The starting design is a 93-residue helical minibinder that rests its first two helices against an immunoglobulin domain-containing protein from an unclassified Flavobacterium.

Target sequence, possibly one domain of that protein: SPQARTDTVNTITSAIGGSTTLTMYEDGRFTPDETFQWYKNNFIILGATSRQYMLTNLKASDSGVYTCKAYHTTNPDMSPLVLEREPLTLNVINCTPIVGTIIVVR

Starting binder sequence: MTPAERKLARDFYANIRIVLLEIRTGMITNKQAFQNEKSLIDQFEDEANKLPSPADALRLIAELRRIYDKYEPLGDPEQAALEFLAAVERALN

The predicted pose of the binder on its target:
Amino acid sequence: SPQARTDTVNTITSAIGGSTTLTMYEDGRFTPDETFQWYKNNFIILGATSRQYMLTNLKASDSGVYTCKAYHTTNPDMSPLVLEREPLTLNVINCTPIVGTIIVVR
Amino acid sequence: MTPAERKLARDFYANIRIVLLEIRTGMITNKQAFQNEKSLIDQFEDEANKLPSPADALRLIAELRRIYDKYEPLGDPEQAALEFLAAVERALN
């Protein structure tokens, strides 16, 4: 469908110590009765039940493949799953600034 | 329980409800369900250990681990989930 809901940011690269936000429904369109759940490497993330999942003070161990499922709670006679987000790869890397005369040893 | 402990327990409760839903609708296997249940307990413990007064949360977590240990060998993650919910309800009462 040309109007199908798709999330297109599938790779994020961030610096150690930085922050990033993972987003379900990038276009902002969703119904009020949807609930969300984020997963990292197929493991459920405690308390990550919002459309957006913010990661702060990033560490290399935050790197991984994240996904999100949206559930519809108003249709008891149907499957509650609305949509599973395309997987999102987060790469947390060590960014080393390079300046003219002082270079971090490699 | 402190308010911070109660928040963690409520987060755990809500997430177990999602795991239970996924079990009942066939979205995940029993193996995946137990993996998620254990991961949630581990995450709860990690967050509780960051609190200044975590004693009540750690006591609940110990009970959750006993429930996990009971049902994982029986291959019954649905019953484990129901027992987790009951244990949290008692603690939040």
């Amino acid at each position: 469908s040309p109007q199908a809901r798709t999330d297109t940011v599938n790779t994020i690269t961030s610096a150690i110590g930085g922050s990033t936000t993972l987003t379900m429904y990038e276009d902002g369109r969703f119904t009020p009765d949807e609930t969300f759940q984020w997963y990292k490497n197929n493991f459920i993330i405690l308390g990550a039940t919002s459309r957006q999942y913010m990661l702060t003070n990033l560490k290399a161990s935050d790197s991984g493949v994240y996904t999100c499922k949206a559930y519809h709670t108003t249709n008891p006679d149907m499957s509650p799953l609305v949509l599973e987000r395309e997987p999102l790869t987060l790469n947390v890397i060590n960014c080393t600034p390079i300046v003219g005369t002082i270079i971090v040893v490699r | 329980m402190t308010p911070a402990e109660r928040k963690l327990a409520r987060d755990f409760y809500a997430n177990i409800r999602i795991v239970l839903l996924e079990i009942r609708t066939g979205m995940i296997t029993n193996k995946q369900a137990f993996q998620n249940e254990k991961s949630l307990i581990d995450q709860f413990e990690d967050e509780a250990n960051k609190l200044p007064s975590p004693a009540d949360a750690l006591r609940l977590i110990a009970e959750l681990r006993r429930i996990y240990d009971k049902y994982e060998p029986l291959g019954d993650p649905e019953q484990a989930a129901l027992e987790f919910l009951a244990a949290v309800e008692r603690a939040l009462n």

All structures and binding effects here are computed, and only experiments could confirm them.

Helix 1 crosses the target's strands, where binder Glu22 meets target Tyr39, Lys69 and Tyr71. Helix 2 follows a largely hydrophobic target loop running from Phe43 to Gly47. Each round makes swaps in the incumbent, the best binder so far.

## Round 1: I18V+R90K

Binder Ile18 lies against target Gln37, Ile44 and Tyr71, while binder Arg90 makes no lasting contact. Taken alone, this variant is predicted to bind far less tightly than the incumbent. No reliable pose emerges. Shorter valine may leave a gap, but the two swaps cannot be separated.

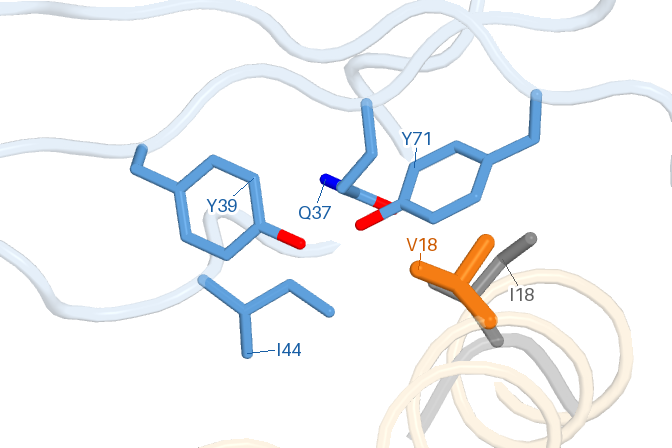
I18V beside target Gln37, Ile44 and Tyr71, with the old side chain gray, the new one orange and target residues blue. Only one of the repeated predictions is pictured each time, with dashes for its possible hydrogen bonds; the discussion ignores those that don't recur across predictions.

## Round 2: N15D+K31A

Binder Asn15 hydrogen-bonds to target Gln37 and the Gly47 backbone and touches Ile44 and Leu46. Binder Lys31 has no steady partner. N15D+K31A seems to hurt predicted binding badly. The binder finds no settled position, perhaps because a negative charge is costly beside hydrophobic side chains.

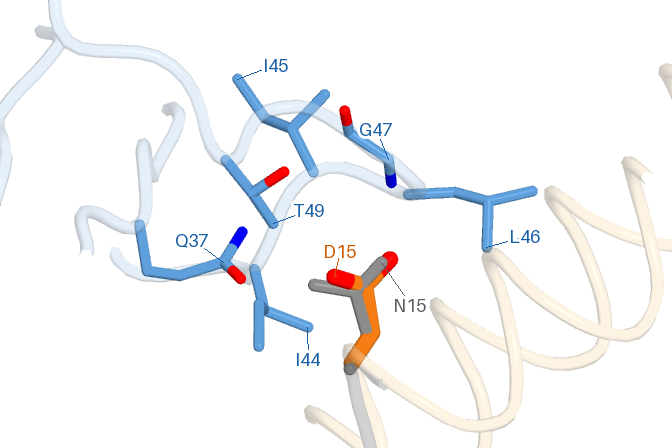
N15D laid onto the earlier pose, near target Gln37, Ile44, Leu46 and Gly47.

## Round 3: L21F+L40E

Binder Leu21 touches target Tyr71 and Pro80, and binder Leu40 covers target Ile44 and Leu46. Judged against the incumbent, the variant's modelled hold is much looser. Its placement is uncertain. Glutamate probably suits the greasy loop poorly, though phenylalanine's bulk may contribute.

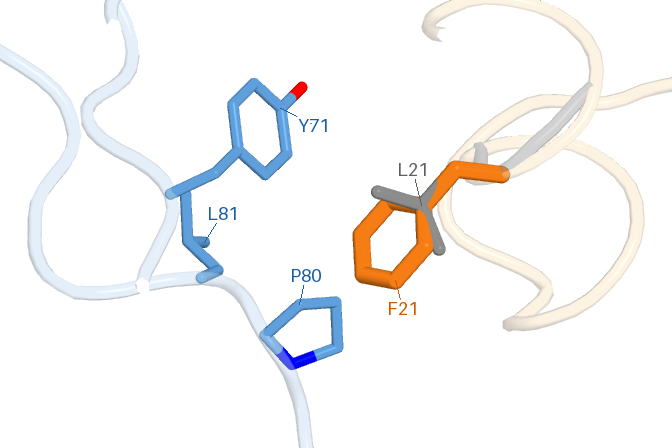
L21F laid onto the earlier pose, near target Tyr71, Pro80 and Leu81.

## Round 4: T25F+Q43V

Binder Thr25 meets target Pro80, while binder Gln43 hydrogen-bonds to the backbone of target Ile44 and Leu46. The expected effect is that binding gets much weaker. No convincing complex forms. Valine's side chain cannot make those bonds, a plausible cause alongside crowding by phenylalanine.

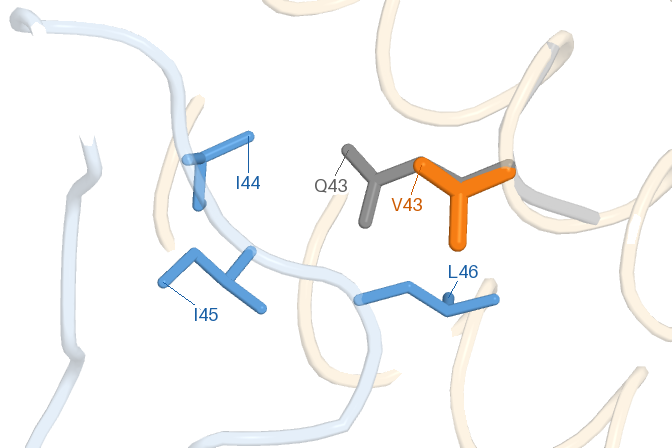
Q43V laid onto the earlier pose, near target Ile44, Ile45 and Leu46.

## Round 5: V19L+Q35M

Binder Val19 only grazes target Ile44, and binder Gln35 leans on target Phe43. Taken alone, this variant is predicted to bind more tightly than the incumbent. Binder Leu19 now sits against target Ile44, Met35 against target Phe43, and Phe12 against target Leu46. Better nonpolar coverage of the loop probably helps, though neither swap is tested separately. Both carry forward.

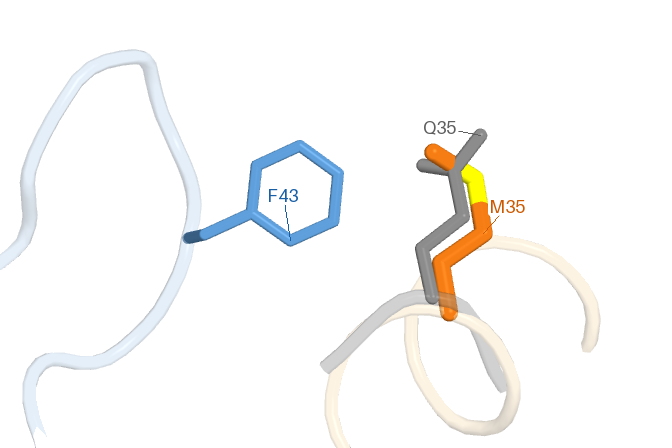
Q35M beside target Phe43.

## Round 6: E22Q+M35F

Binder Glu22 hydrogen-bonds to target Tyr39 and Tyr71 and forms a salt bridge with Lys69. Binder Met35 covers target Phe43. These swaps seem to hurt modelled binding severely. The binder adopts a different pose, with Gln22 bonding to target Tyr25 and Phe35 lying along target Glu84 to Pro87. Losing the charge may release an anchor, or the new ring may favor another site.

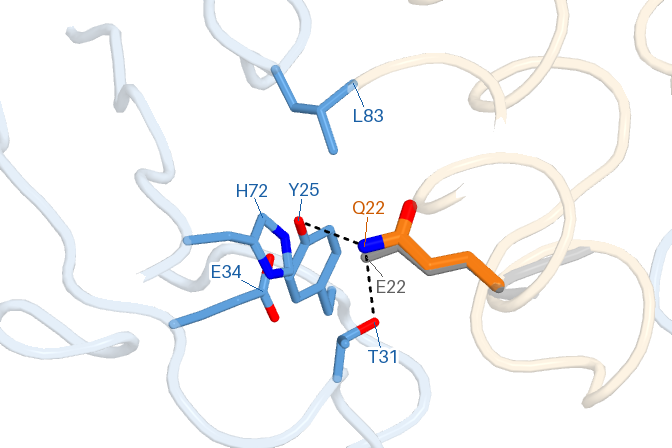
E22Q with the old binder laid onto the new pose, near target Tyr25, Thr31 and Glu34.

## Round 7: T25L+L40A

Binder Thr25 touches target Pro80, and binder Leu40 spans target Ile44 and Leu46. Against the incumbent, the predicted hold is far looser. No dependable pose appears. Alanine is probably too small to cover the loop, although the added leucine may also interfere.

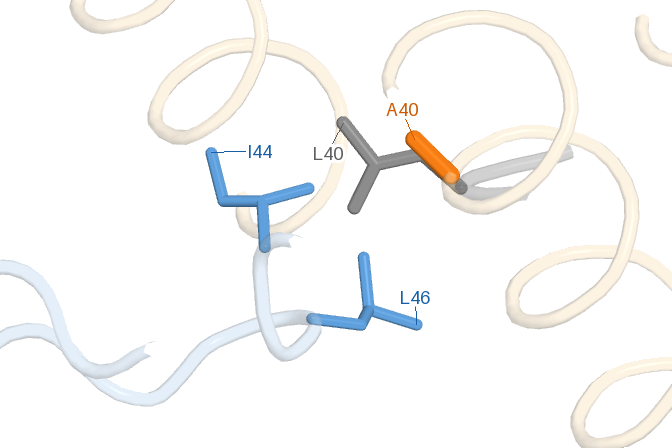
L40A beside target Ile44 and Leu46.

## Round 8: D11E+N15A

Binder Asp11 rests on target Leu46 and Gly47, and binder Asn15 bonds to target Gln37 and the Gly47 backbone. The computed effect is that binding gets stronger. Glu11 keeps the same partners, while Ala15 just brushes target Ile44 and Leu46. Binder Asn36 gains a hydrogen bond to the target's Asn42 backbone, though binder Phe12, Met27 and Asn36 each lose some packing.

Asn15's hydrogen bonds thus appear dispensable. A small residue may let the helices settle differently, but Glu11 could share the credit. Both swaps join the incumbent.

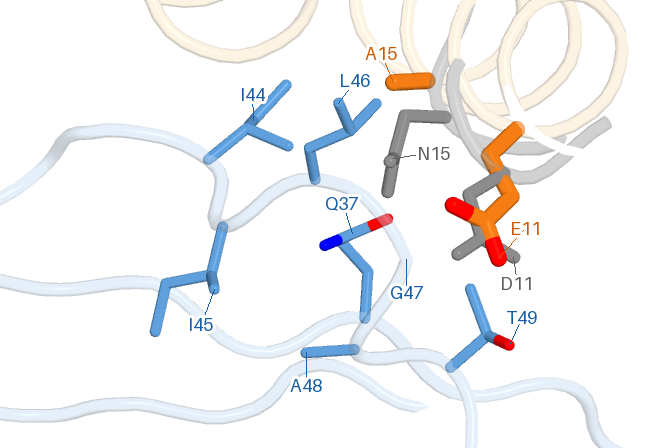
N15A and D11E beside target Gln37, Ile44, Leu46 and Gly47.

## Round 9: I18V+F34L

Binder Ile18 now rests on target Tyr71, and binder Phe34 has no stable contact. This variant is expected to bind about as tightly as the incumbent, which stays. Val18 reaches target Gln37 and Tyr71, while Leu34 remains unengaged. Valine is tolerated here, so the round 1 loss may reflect R90K or the earlier sequence context.

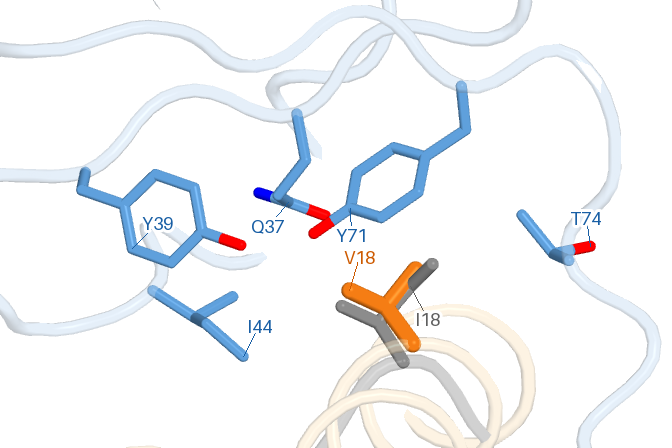
I18V beside target Gln37, Tyr39 and Tyr71.

## Round 10: E11D+I18V

Binder Glu11 lies on target Leu46 and Gly47, and binder Ile18 on target Tyr71. E11D+I18V seems not to matter for predicted binding and is not kept. Asp11 retains the loop contacts, and Val18 again adds target Gln37. This hints that N15A mattered more than D11E in round 8.

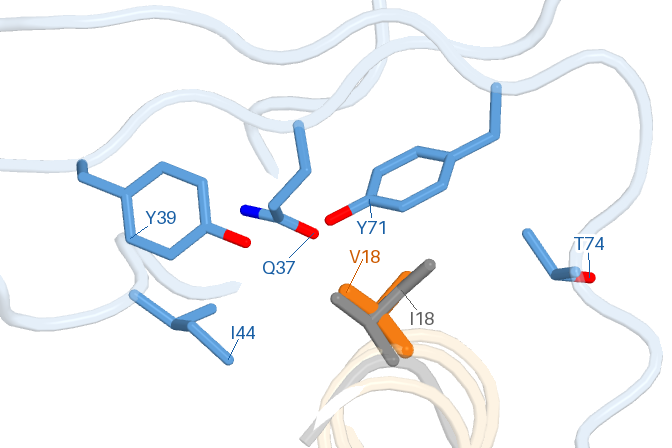
I18V amid target Gln37, Ile44, Tyr71 and Thr74.

## Round 11: E11Y+L40I

Binder Glu11 contacts target Leu46 and Gly47, and binder Leu40 contacts target Ile44 and Leu46. Judged against the incumbent, the computed hold is looser. Tyr11 keeps the same neighbors, but Ile40 misses target Leu46, and binder Glu22 stops packing against target Tyr39. Leucine's shape may fit better than isoleucine's, though tyrosine could also be responsible.

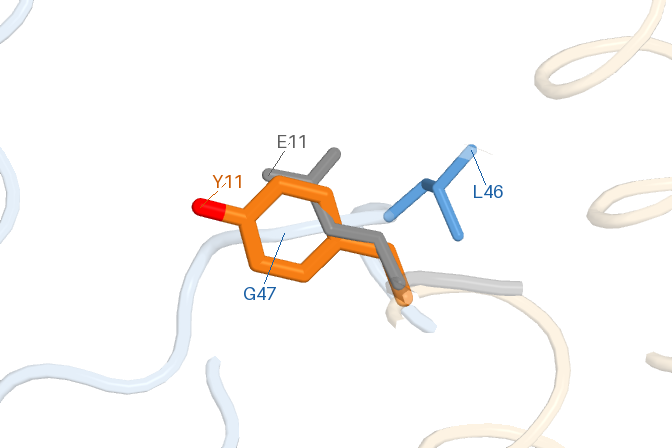
E11Y beside target Leu46 and Gly47.

## Round 12: N36K+L40N

Binder Asn36 bonds to the backbone of target Asn42 and Ile44, while binder Leu40 shields target Ile44 and Leu46. The predicted effect is far weaker binding. The binder cannot be placed reliably. Lysine probably cannot reproduce the amide's bonding geometry, and asparagine is a poor substitute for hydrophobic leucine.

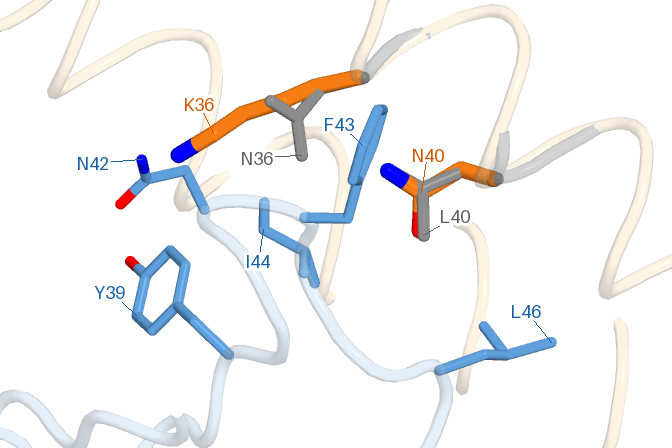
N36K and L40N laid onto the earlier pose, near target Asn42, Phe43, Ile44 and Leu46.

## Round 13: F12L+F44K

Binder Phe12 and Phe44 each only skim target Leu46. Taken alone, this variant is expected to bind much less tightly than the incumbent. No clear pose results, which such light contacts do not explain. The rings may instead support the binder's own fold.

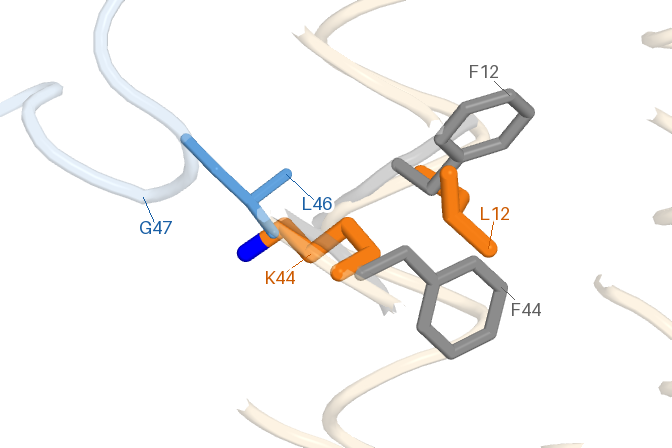
F44K and F12L laid onto the earlier pose, near target Leu46 and Gly47.

## Round 14: L21R+L40E

Binder Leu21 meets target Tyr71 and Pro80, and binder Leu40 meets target Ile44 and Leu46. The pair seems to hurt computed binding greatly. The pose is unresolved, as in round 3, and the shared glutamate facing the hydrophobic loop is the likeliest cause.

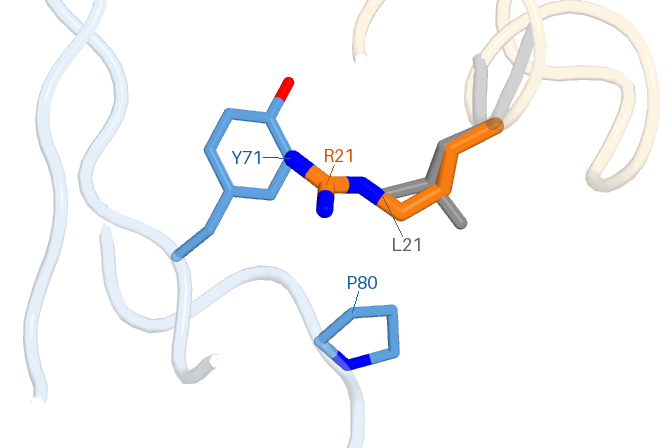
L21R laid onto the earlier pose, near target Tyr71 and Pro80.

## Round 15: L21K+S39A

Binder Leu21 sits on target Tyr71 and Pro80, and binder Ser39 on target Phe43. Compared with the incumbent, the modelled hold is looser. Lys21 keeps target Tyr71 but trades Pro80 for Pro76, bonding to its backbone. Ala39 still touches target Phe43. The new bond may not repay the lost nonpolar contact, though serine's hydroxyl could matter too.

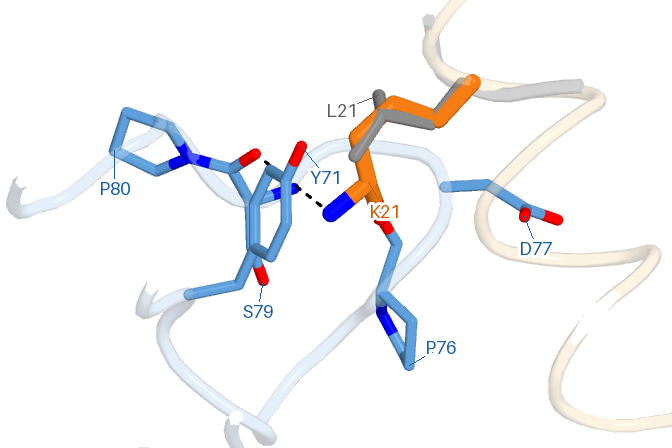
L21K beside target Tyr71, Pro76 and Pro80.

## Round 16: E22K+N36Y

Binder Glu22 engages target Tyr39, Lys69 and Tyr71, and binder Asn36 bonds to the target loop's backbone. The expected effect is much weaker binding. No trustworthy placement remains. Lysine probably repels target Lys69, while tyrosine seems too bulky to replace the asparagine.

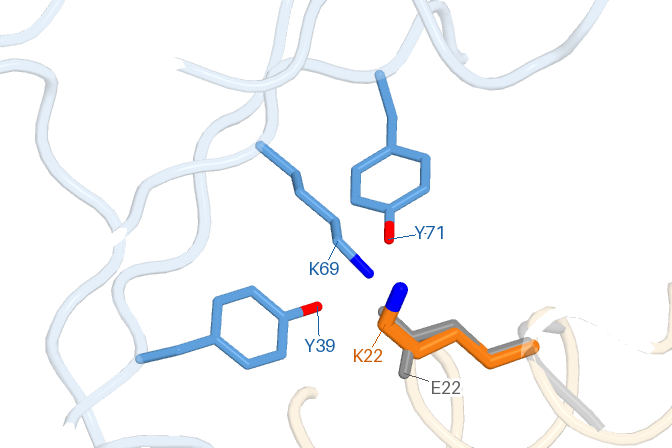
E22K laid onto the earlier pose, near target Tyr39, Lys69 and Tyr71.

## Round 17: F12L+E22A

Binder Phe12 grazes target Leu46, and binder Glu22 links target Tyr39, Lys69 and Tyr71. This variant is predicted to bind far less tightly than the incumbent. The pose shifts, leaving Ala22 without a steady partner and Leu12 against target Leu81. Binder Glu11 leaves target Leu46, and binder Leu21 leaves target Pro80. This suggests again that Glu22 holds helix 1 in place, although F12L also featured in round 13's loss.

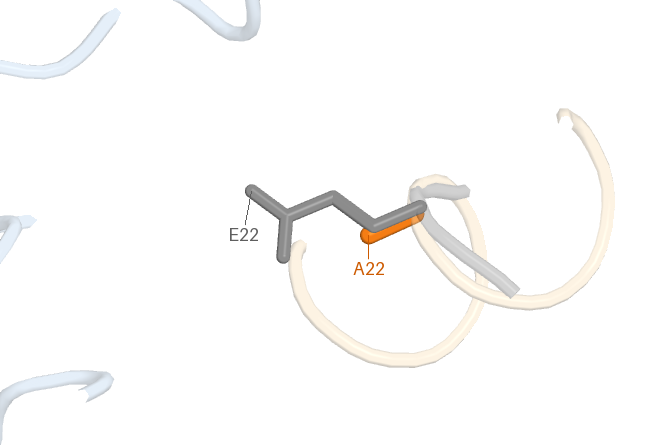
E22A with the old binder laid onto the new pose and no target residue near enough to draw.

## Round 18: E11R+L21V

Binder Glu11 touches target Leu46 and Gly47, and binder Leu21 touches target Tyr71 and Pro80. These swaps seem not to matter for modelled binding, so the incumbent stays. Arg11 keeps the same partners, suggesting that charge matters little there. Val21 adds target Thr74 and Pro76, and binder Arg24 bonds to the Pro76 backbone, so a smaller hydrophobic residue appears adequate.

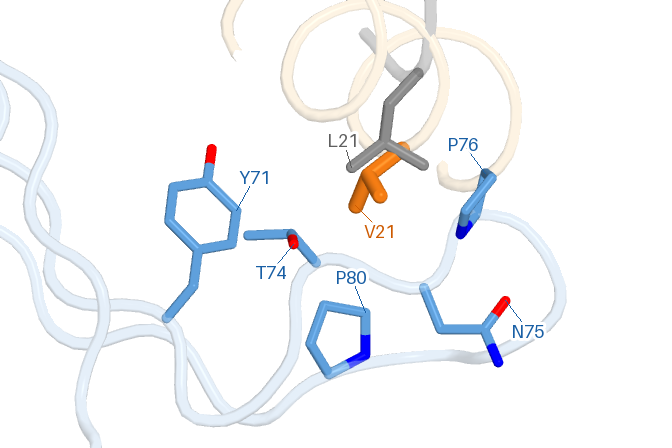
L21V beside target Tyr71, Thr74, Pro76 and Pro80.

## Round 19: N36T+S39F

Binder Asn36 bonds to the backbone of target Asn42 and Ile44 and, like binder Ser39, touches target Phe43. Judged against the incumbent, the predicted hold is much looser. No firm pose is found. Threonine may not reach the backbone, and the new ring may crowd target Phe43.

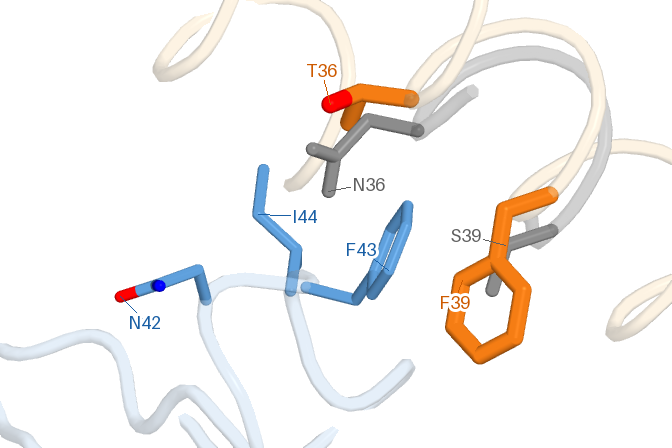
N36T and S39F laid onto the earlier pose, near target Asn42, Phe43 and Ile44.

## The best design

The round 8 design, carrying D11E+N15A+V19L+Q35M, is the best overall. It is predicted to bind far better than the start, with a confidently modelled interface.

Its sequence: MTPAERKLAREFYAAIRILLLEIRTGMITNKQAFMNEKSLIDQFEDEANKLPSPADALRLIAELRRIYDKYEPLGDPEQAALEFLAAVERALN

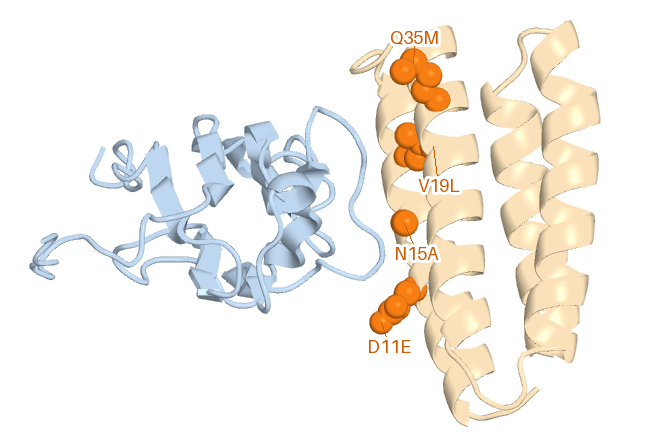
The whole final complex, with the target pale blue, the binder pale orange and changed side chains as orange spheres.

## What this target wants

On the target's strands, the predictions favor a glutamate at binder position 22, facing target Tyr39, Lys69 and Tyr71. Nearby, they favor moderate aliphatic side chains at binder positions 18 and 21, against target Tyr71 and Pro80.

Along the target's loop, they favor amides at binder positions 36 and 43 to bond with the exposed backbone. Binder Leu19, Met35 and Leu40 supply nonpolar cover for target Phe43, Ile44 and Leu46. Small residues appear to suit binder positions 15 and 39, while position 11 accepts either charge.

The predictions argue against removing or reversing the charge of binder Glu22, making Leu40 smaller or polar, replacing the backbone-binding amides, placing charge at positions 15 or 21, and disturbing Phe12 and Phe44. Every swap is tested with a partner, so these single-position preferences remain inferences.